# Working on a minibinder for a bacterial GIY-YIG nuclease

A tryptophan on one of the target's strands was the landmark of this site, which also took in a short helix and nearby loops. The target was a bacterial GIY-YIG nuclease family protein, and the binder was a 71-residue minibinder. All structures and outcomes here were computed, and none was measured.

Target sequence: MEEIDNLFKSSKFLEGNCSGIYFLFDGNELVYIGKGWNCLLRIAEHTRKDSDKKFTSWNYISINDINEYNRIEKELIKKHNPKYNKTHNNQKDTIQ

Starting binder: MIYEGEGITIEMEELSRVNGIITFRVRPLNPNIPDELRFPLDVSDSATEEEIIDKADNFVRVFRMYVKQNQ

Computed backbone of the complex, before any changes:
Amino acid sequence: MEEIDNLFKSSKFLEGNCSGIYFLFDGNELVYIGKGWNCLLRIAEHTRKDSDKKFTSWNYISINDINEYNRIEKELIKKHNPKYNKTHNNQKDTIQ
Amino acid sequence: MIYEGEGITIEMEELSRVNGIITFRVRPLNPNIPDELRFPLDVSDSATEEEIIDKADNFVRVFRMYVKQNQ
């Protein structure tokens, strides 16, 4: 979490441009990391009742280079493993 | 167009209509939401008013969360 808080401190919102990486939180828990050319649109879609994600707050960091935000998003997902980013919980663990 | 819900007011201004796509500028009008949180939204030019309002309502929820978290 300290790494992500540092990213928020070093990033600023750019008018008319929300390309980059977005973060969904449930209380203080990081529950999802995503990317896109329009992070606010992606966050908005996750607020719909048919979304499988529950969250209470969000933030994003602006990154205009698609190769850069693709790389960073993968690194952050691998490091933090948010619960909604898991493809299968049983890759390393006992299967239930 | 002006859409209001849950204490959030947004303006959706048509910026362009090109190649079957309407681009709106989505802009929160509330004074405690940074102006930088305005952005484009592309929709089909065949989208109904109901479909556009449904998308606007999603942004009401986004901005409502922002206001709540930053109180």

The binder presented a helix, a strand and the loop leading into that strand. Each mutant was built on the current lead and compared with it. Replacements always refer to binder residues.

## The binder's helix and its neighbors

The first mutant was V60A, at a helix position with no steady contact with the target. The predicted affinity improved, and this became the current lead. Alanine made no steady contact either, although binder P40 picked up target G16 and binder E36 lost target E15. Alanine suits helices better than valine does, so the benefit may have come from within the binder.

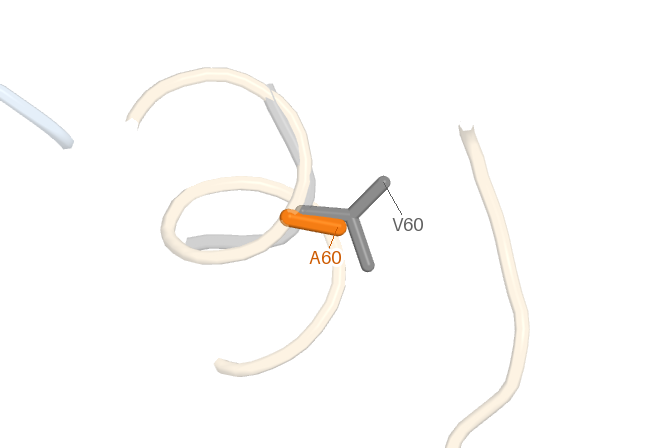
V60A, with no target residue near enough to draw; close-ups show the old side chain in gray, the new one in orange and target residues in blue. Here and below, any dashes link polar atoms that lie close in one sampled model; the text goes by what most predictions agree on, which may be fewer bonds.

Next came L37I with D54N. The loop leucine had rested against target F13 and Y60, and the helix aspartate had formed a salt bridge with target R48. This sequence was predicted to bind far more loosely. Isoleucine kept F13 but lost Y60, asparagine made no steady contact, and binder N58 also let go of R48. Either the altered shape or the missing charge could have been responsible.

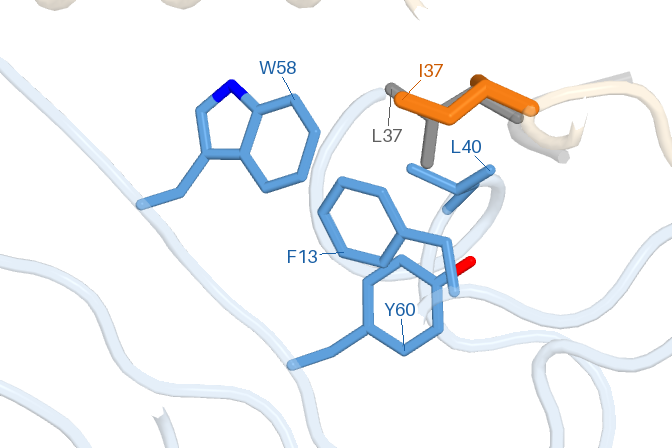
L37I beside target F13, L40, W58 and Y60.

R61F and V62Y went in together. The arginine had hydrogen-bonded to target T47, while the valine sat against target I43, A44 and W58. The mutant was expected to bind much less avidly than the current lead. It could not be placed on the target with confidence. Lost hydrogen bonding and crowding by the rings were both plausible causes.

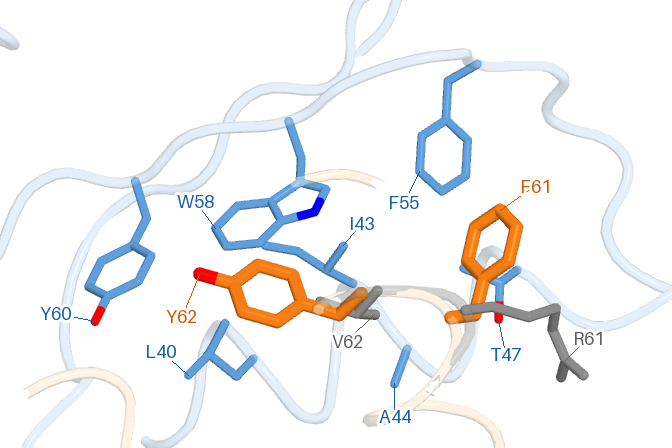
V62Y and R61F laid onto the earlier design's pose, near target I43, A44, T47 and W58.

L41S with V62G changed that valine and a strand leucine that touched the target's own L41. The pair made the modelled interaction much weaker. No reliable bound arrangement emerged. Both replacements removed nonpolar surface, and glycine may also have loosened the helix, but their effects could not be separated.

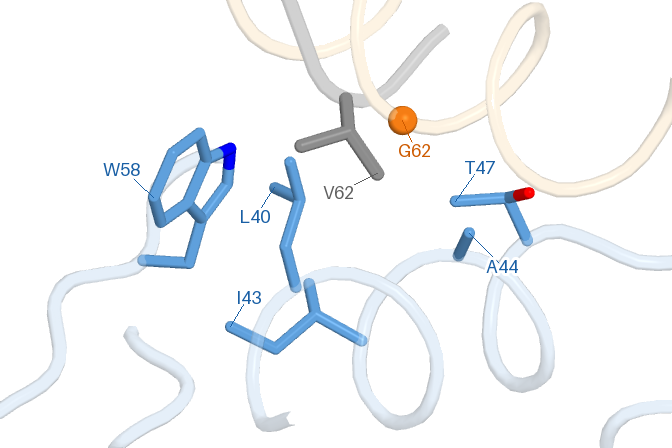
V62G facing target L40, I43, A44, T47 and W58.

## The edge along target E15 and G16

D35N was paired with P40I. The aspartate had only grazed target E15, and the proline lay against target G16, with its backbone hydrogen-bonded to target N38. The predicted verdict was favorable, and both replacements were carried forward. The new residues made the same contacts as the old, so contacts did not explain the gain. Removing a negative charge near E15 might have helped, as might giving the strand a residue better suited to it.

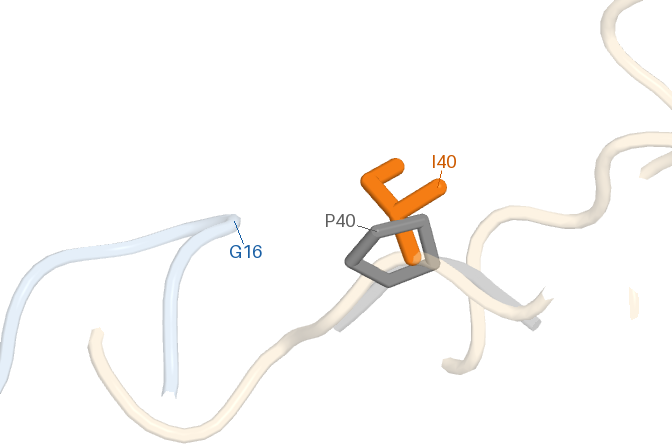
P40I next to target G16.

R38T replaced a loop arginine that lay against target E15, formed a salt bridge with it and made a backbone-to-backbone hydrogen bond with target G16. In predicted binding, the advantage went to the mutant, which became the current lead with V60A, D35N and P40I already in place. Threonine kept only the backbone bond. The salt bridge was evidently dispensable, and threonine's preference for an extended backbone may have steadied the pairing with G16.

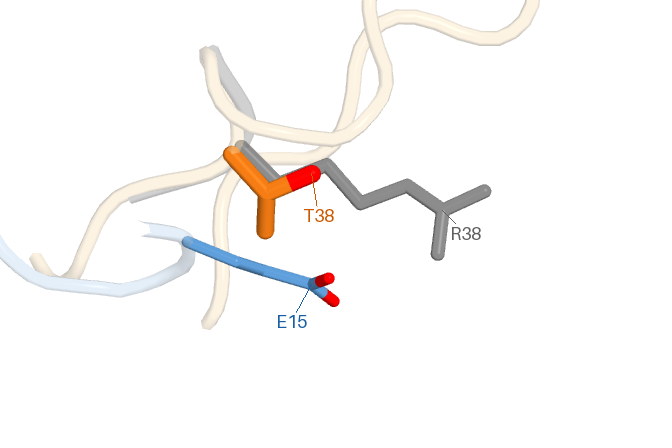
R38T beside target E15.

## The face against the target's helix

R61L changed, on its own, the arginine that touched and hydrogen-bonded to target T47 while sitting near the like charge of target R48. The computed affinity declined sharply. The model found no dependable placement for this mutant. Leucine, like the phenylalanine tried earlier, has no side-chain hydrogen-bond donor, which suggested that the bond to T47 was worth more than any relief from repulsion.

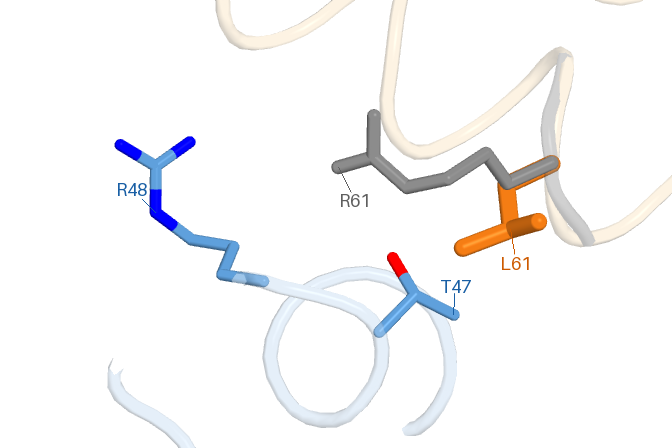
R61L laid onto the earlier design's pose, beside target T47 and R48.

L41F and M65F were then combined. The leucine had met target L41, and the methionine had lain across target F55 and W58. The resulting sequence was predicted to bind much more loosely. Its position on the target was uncertain. Rigid rings may have fitted poorly where slimmer chains had been, though neither could be singled out.

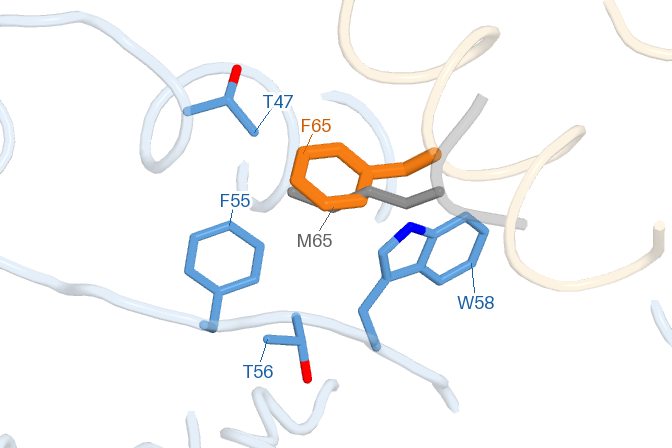
M65F near target T47, F55, T56 and W58.

L41A shortened the same leucine, the partner of target L41, with no other change. This mutant was expected to bind far less avidly than the current lead. Alanine made no steady contact. Binder F39 also lost target C18 and binder N58 lost target R48, despite new contacts from binder L37 and Q69. Leucine probably helped seat the whole interface, a reading consistent with the serine and phenylalanine mutants.

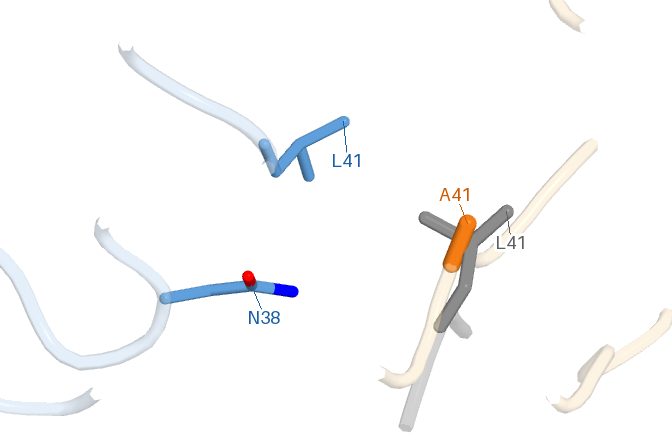
L41A opposite target N38 and L41.

V62M lengthened the side chain lying among target I43, A44 and W58. The modelled interaction was neither appreciably stronger nor weaker, and valine stayed. Methionine kept those partners and the backbone hydrogen bond to W58, and it also reached target L40. Small gains elsewhere came with the loss of binder F39's contact with target C18. A flexible nonpolar chain apparently fitted here without bringing a net benefit.

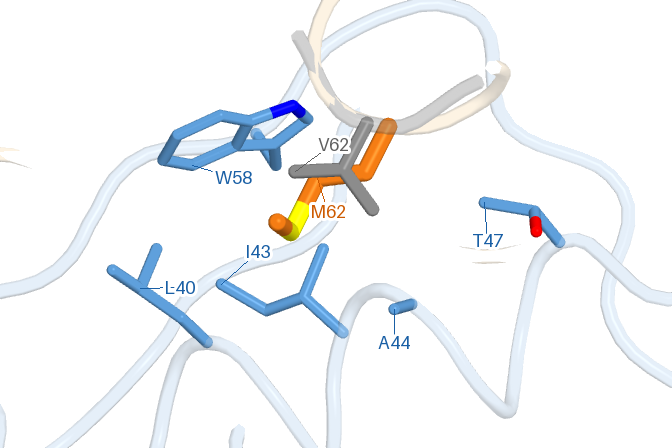
V62M among target L40, I43, A44, T47 and W58.

F59M replaced the helix phenylalanine that covered target L41 and A44. The predicted verdict was strongly unfavorable. Methionine touched target L40 instead of either original partner, and binder F39 again lost target C18. The broad, rigid ring probably filled this space in a way that an aliphatic chain could not.

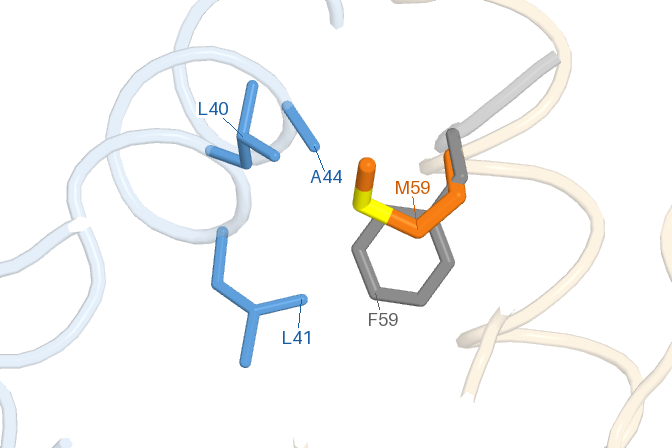
F59M near target L40, L41 and A44.

## From target R48 to the tryptophan's strand

N58Q extended an asparagine that touched target A44 and R48 and hydrogen-bonded to the latter. Predicted binding was roughly a tie, so the current lead was kept. Glutamine still touched both residues, but the hydrogen bond disappeared, as did the salt bridge from binder D54 to R48. Those polar links therefore seemed less than essential, at least while this position stayed in contact with R48.

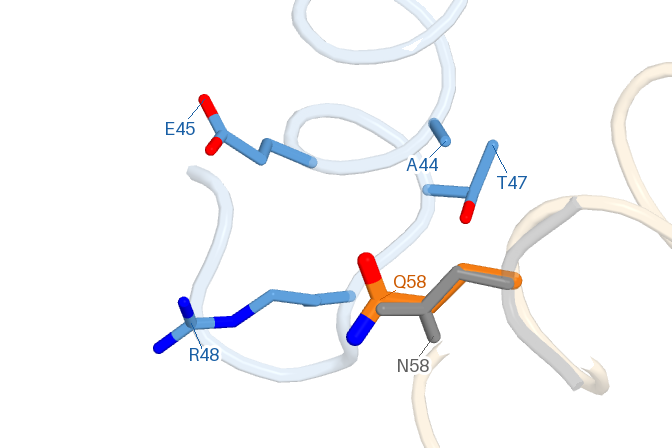
N58Q beside target A44, E45, T47 and R48.

N35Q came with M65Q. The asparagine had just brushed target E15, whereas the methionine rested on target F55 and W58. The computed affinity dropped steeply. No trustworthy complex was obtained. Putting a polar amide against aromatic rings looked the likelier cause, but position 65 was never changed alone.

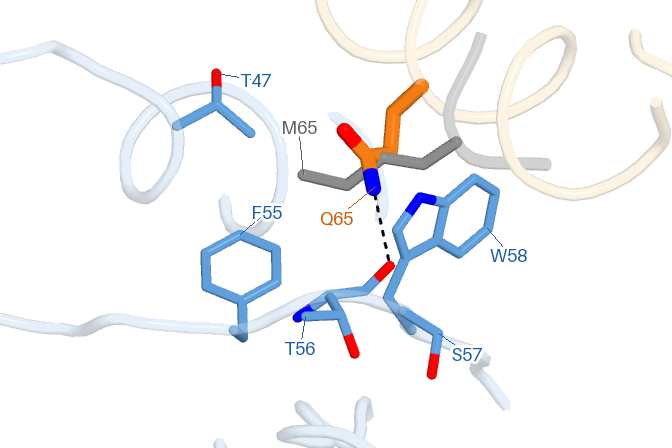
M65Q near target F55, T56, S57 and W58.

Q69L replaced the glutamine near the binder's C-terminus that leaned on target S57. The sequence containing it was predicted to bind far more loosely. The model could not settle on a binding position. One modest contact hardly explained so large an effect, although a polar side chain may simply have suited the serine's surroundings better.

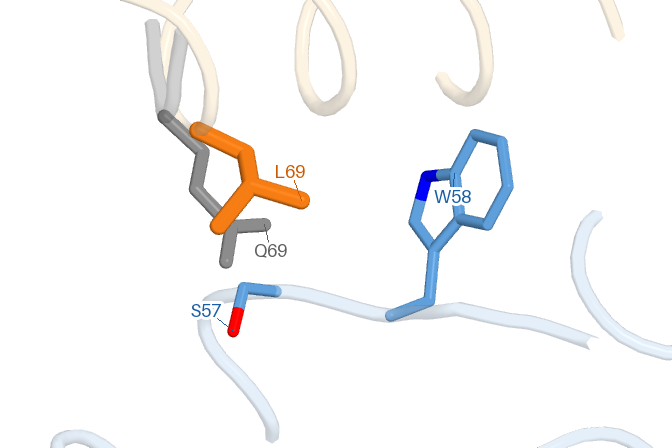
Q69L laid onto the earlier design's pose, near target S57 and W58.

## The nonpolar middle

V62F put a ring in place of the valine that met target I43, A44 and W58. The mutant was expected to bind much less avidly than the current lead. Phenylalanine touched the same residues but lost the backbone hydrogen bond to W58. Binder L37 also lost target W58 and Y60, and binder T38 lost its bond to target G16, while L37 and binder F39 found other partners. The ring seemed to have shifted the binder, which would fit the poor result with tyrosine and the tolerance of flexible methionine.

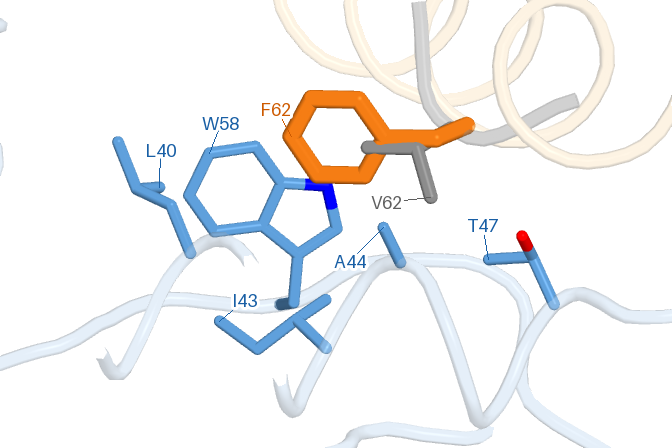
V62F among target L40, I43, A44, T47 and W58.

F39L with F59L exchanged two phenylalanines, the first of which had touched target C18 and L40, and the second target L41 and A44. The predicted interaction became much weaker. Binder L39 met target G16 and L41 instead, binder L59 kept the old partners, and binder N58 lost its hydrogen bond to target R48. Smaller side chains probably filled the interface less well, in keeping with F59M, but the share owed to each was unknown.

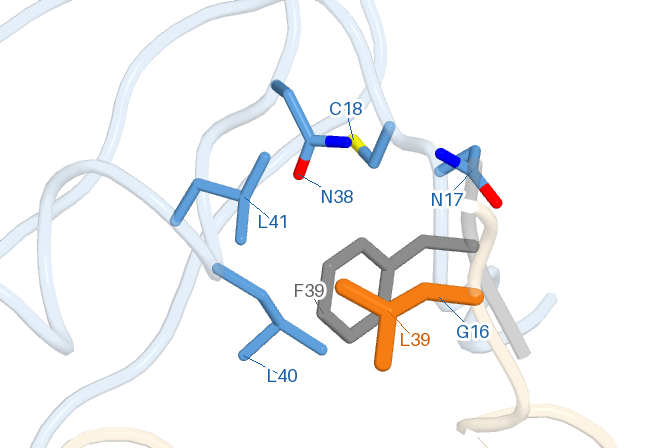
F39L near target G16, C18, L40 and L41.

## What this target wanted

The best design overall carried D35N, R38T, P40I and V60A. It was predicted to bind far better than the starting binder, and its interface was modelled with confidence.

Final binder: MIYEGEGITIEMEELSRVNGIITFRVRPLNPNIPNELTFILDVSDSATEEEIIDKADNFARVFRMYVKQNQ

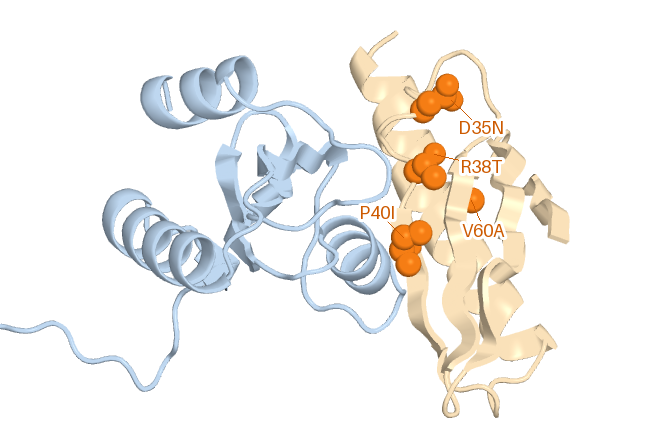
The whole final complex, with the target pale blue, the binder pale orange and the side chains that differ from the start as orange spheres.

The predictions favored a closely fitted nonpolar center: binder L41 against target L41, binder F59 over target L41 and A44, and valine or methionine at binder position 62 against target I43, A44 and W58. They also supported keeping binder L37 by target F13 and Y60, F39 by target C18 and L40, and M65 on target F55 and W58, though these were only changed in pairs.

Around that center, they favored binder R61 at target T47 and binder Q69 at target S57, with either asparagine or glutamine at binder position 58. Along target G16, binder T38 with its backbone hydrogen bond was preferred to an arginine with an added salt bridge. Binder A60 was favored away from the contact surface, and N35 and I40 were favored as a pair.

The changes to avoid, according to the predictions, were an aromatic ring at binder position 62, smaller side chains at 41 or 59, and leucine in place of the polar residues at 61 and 69.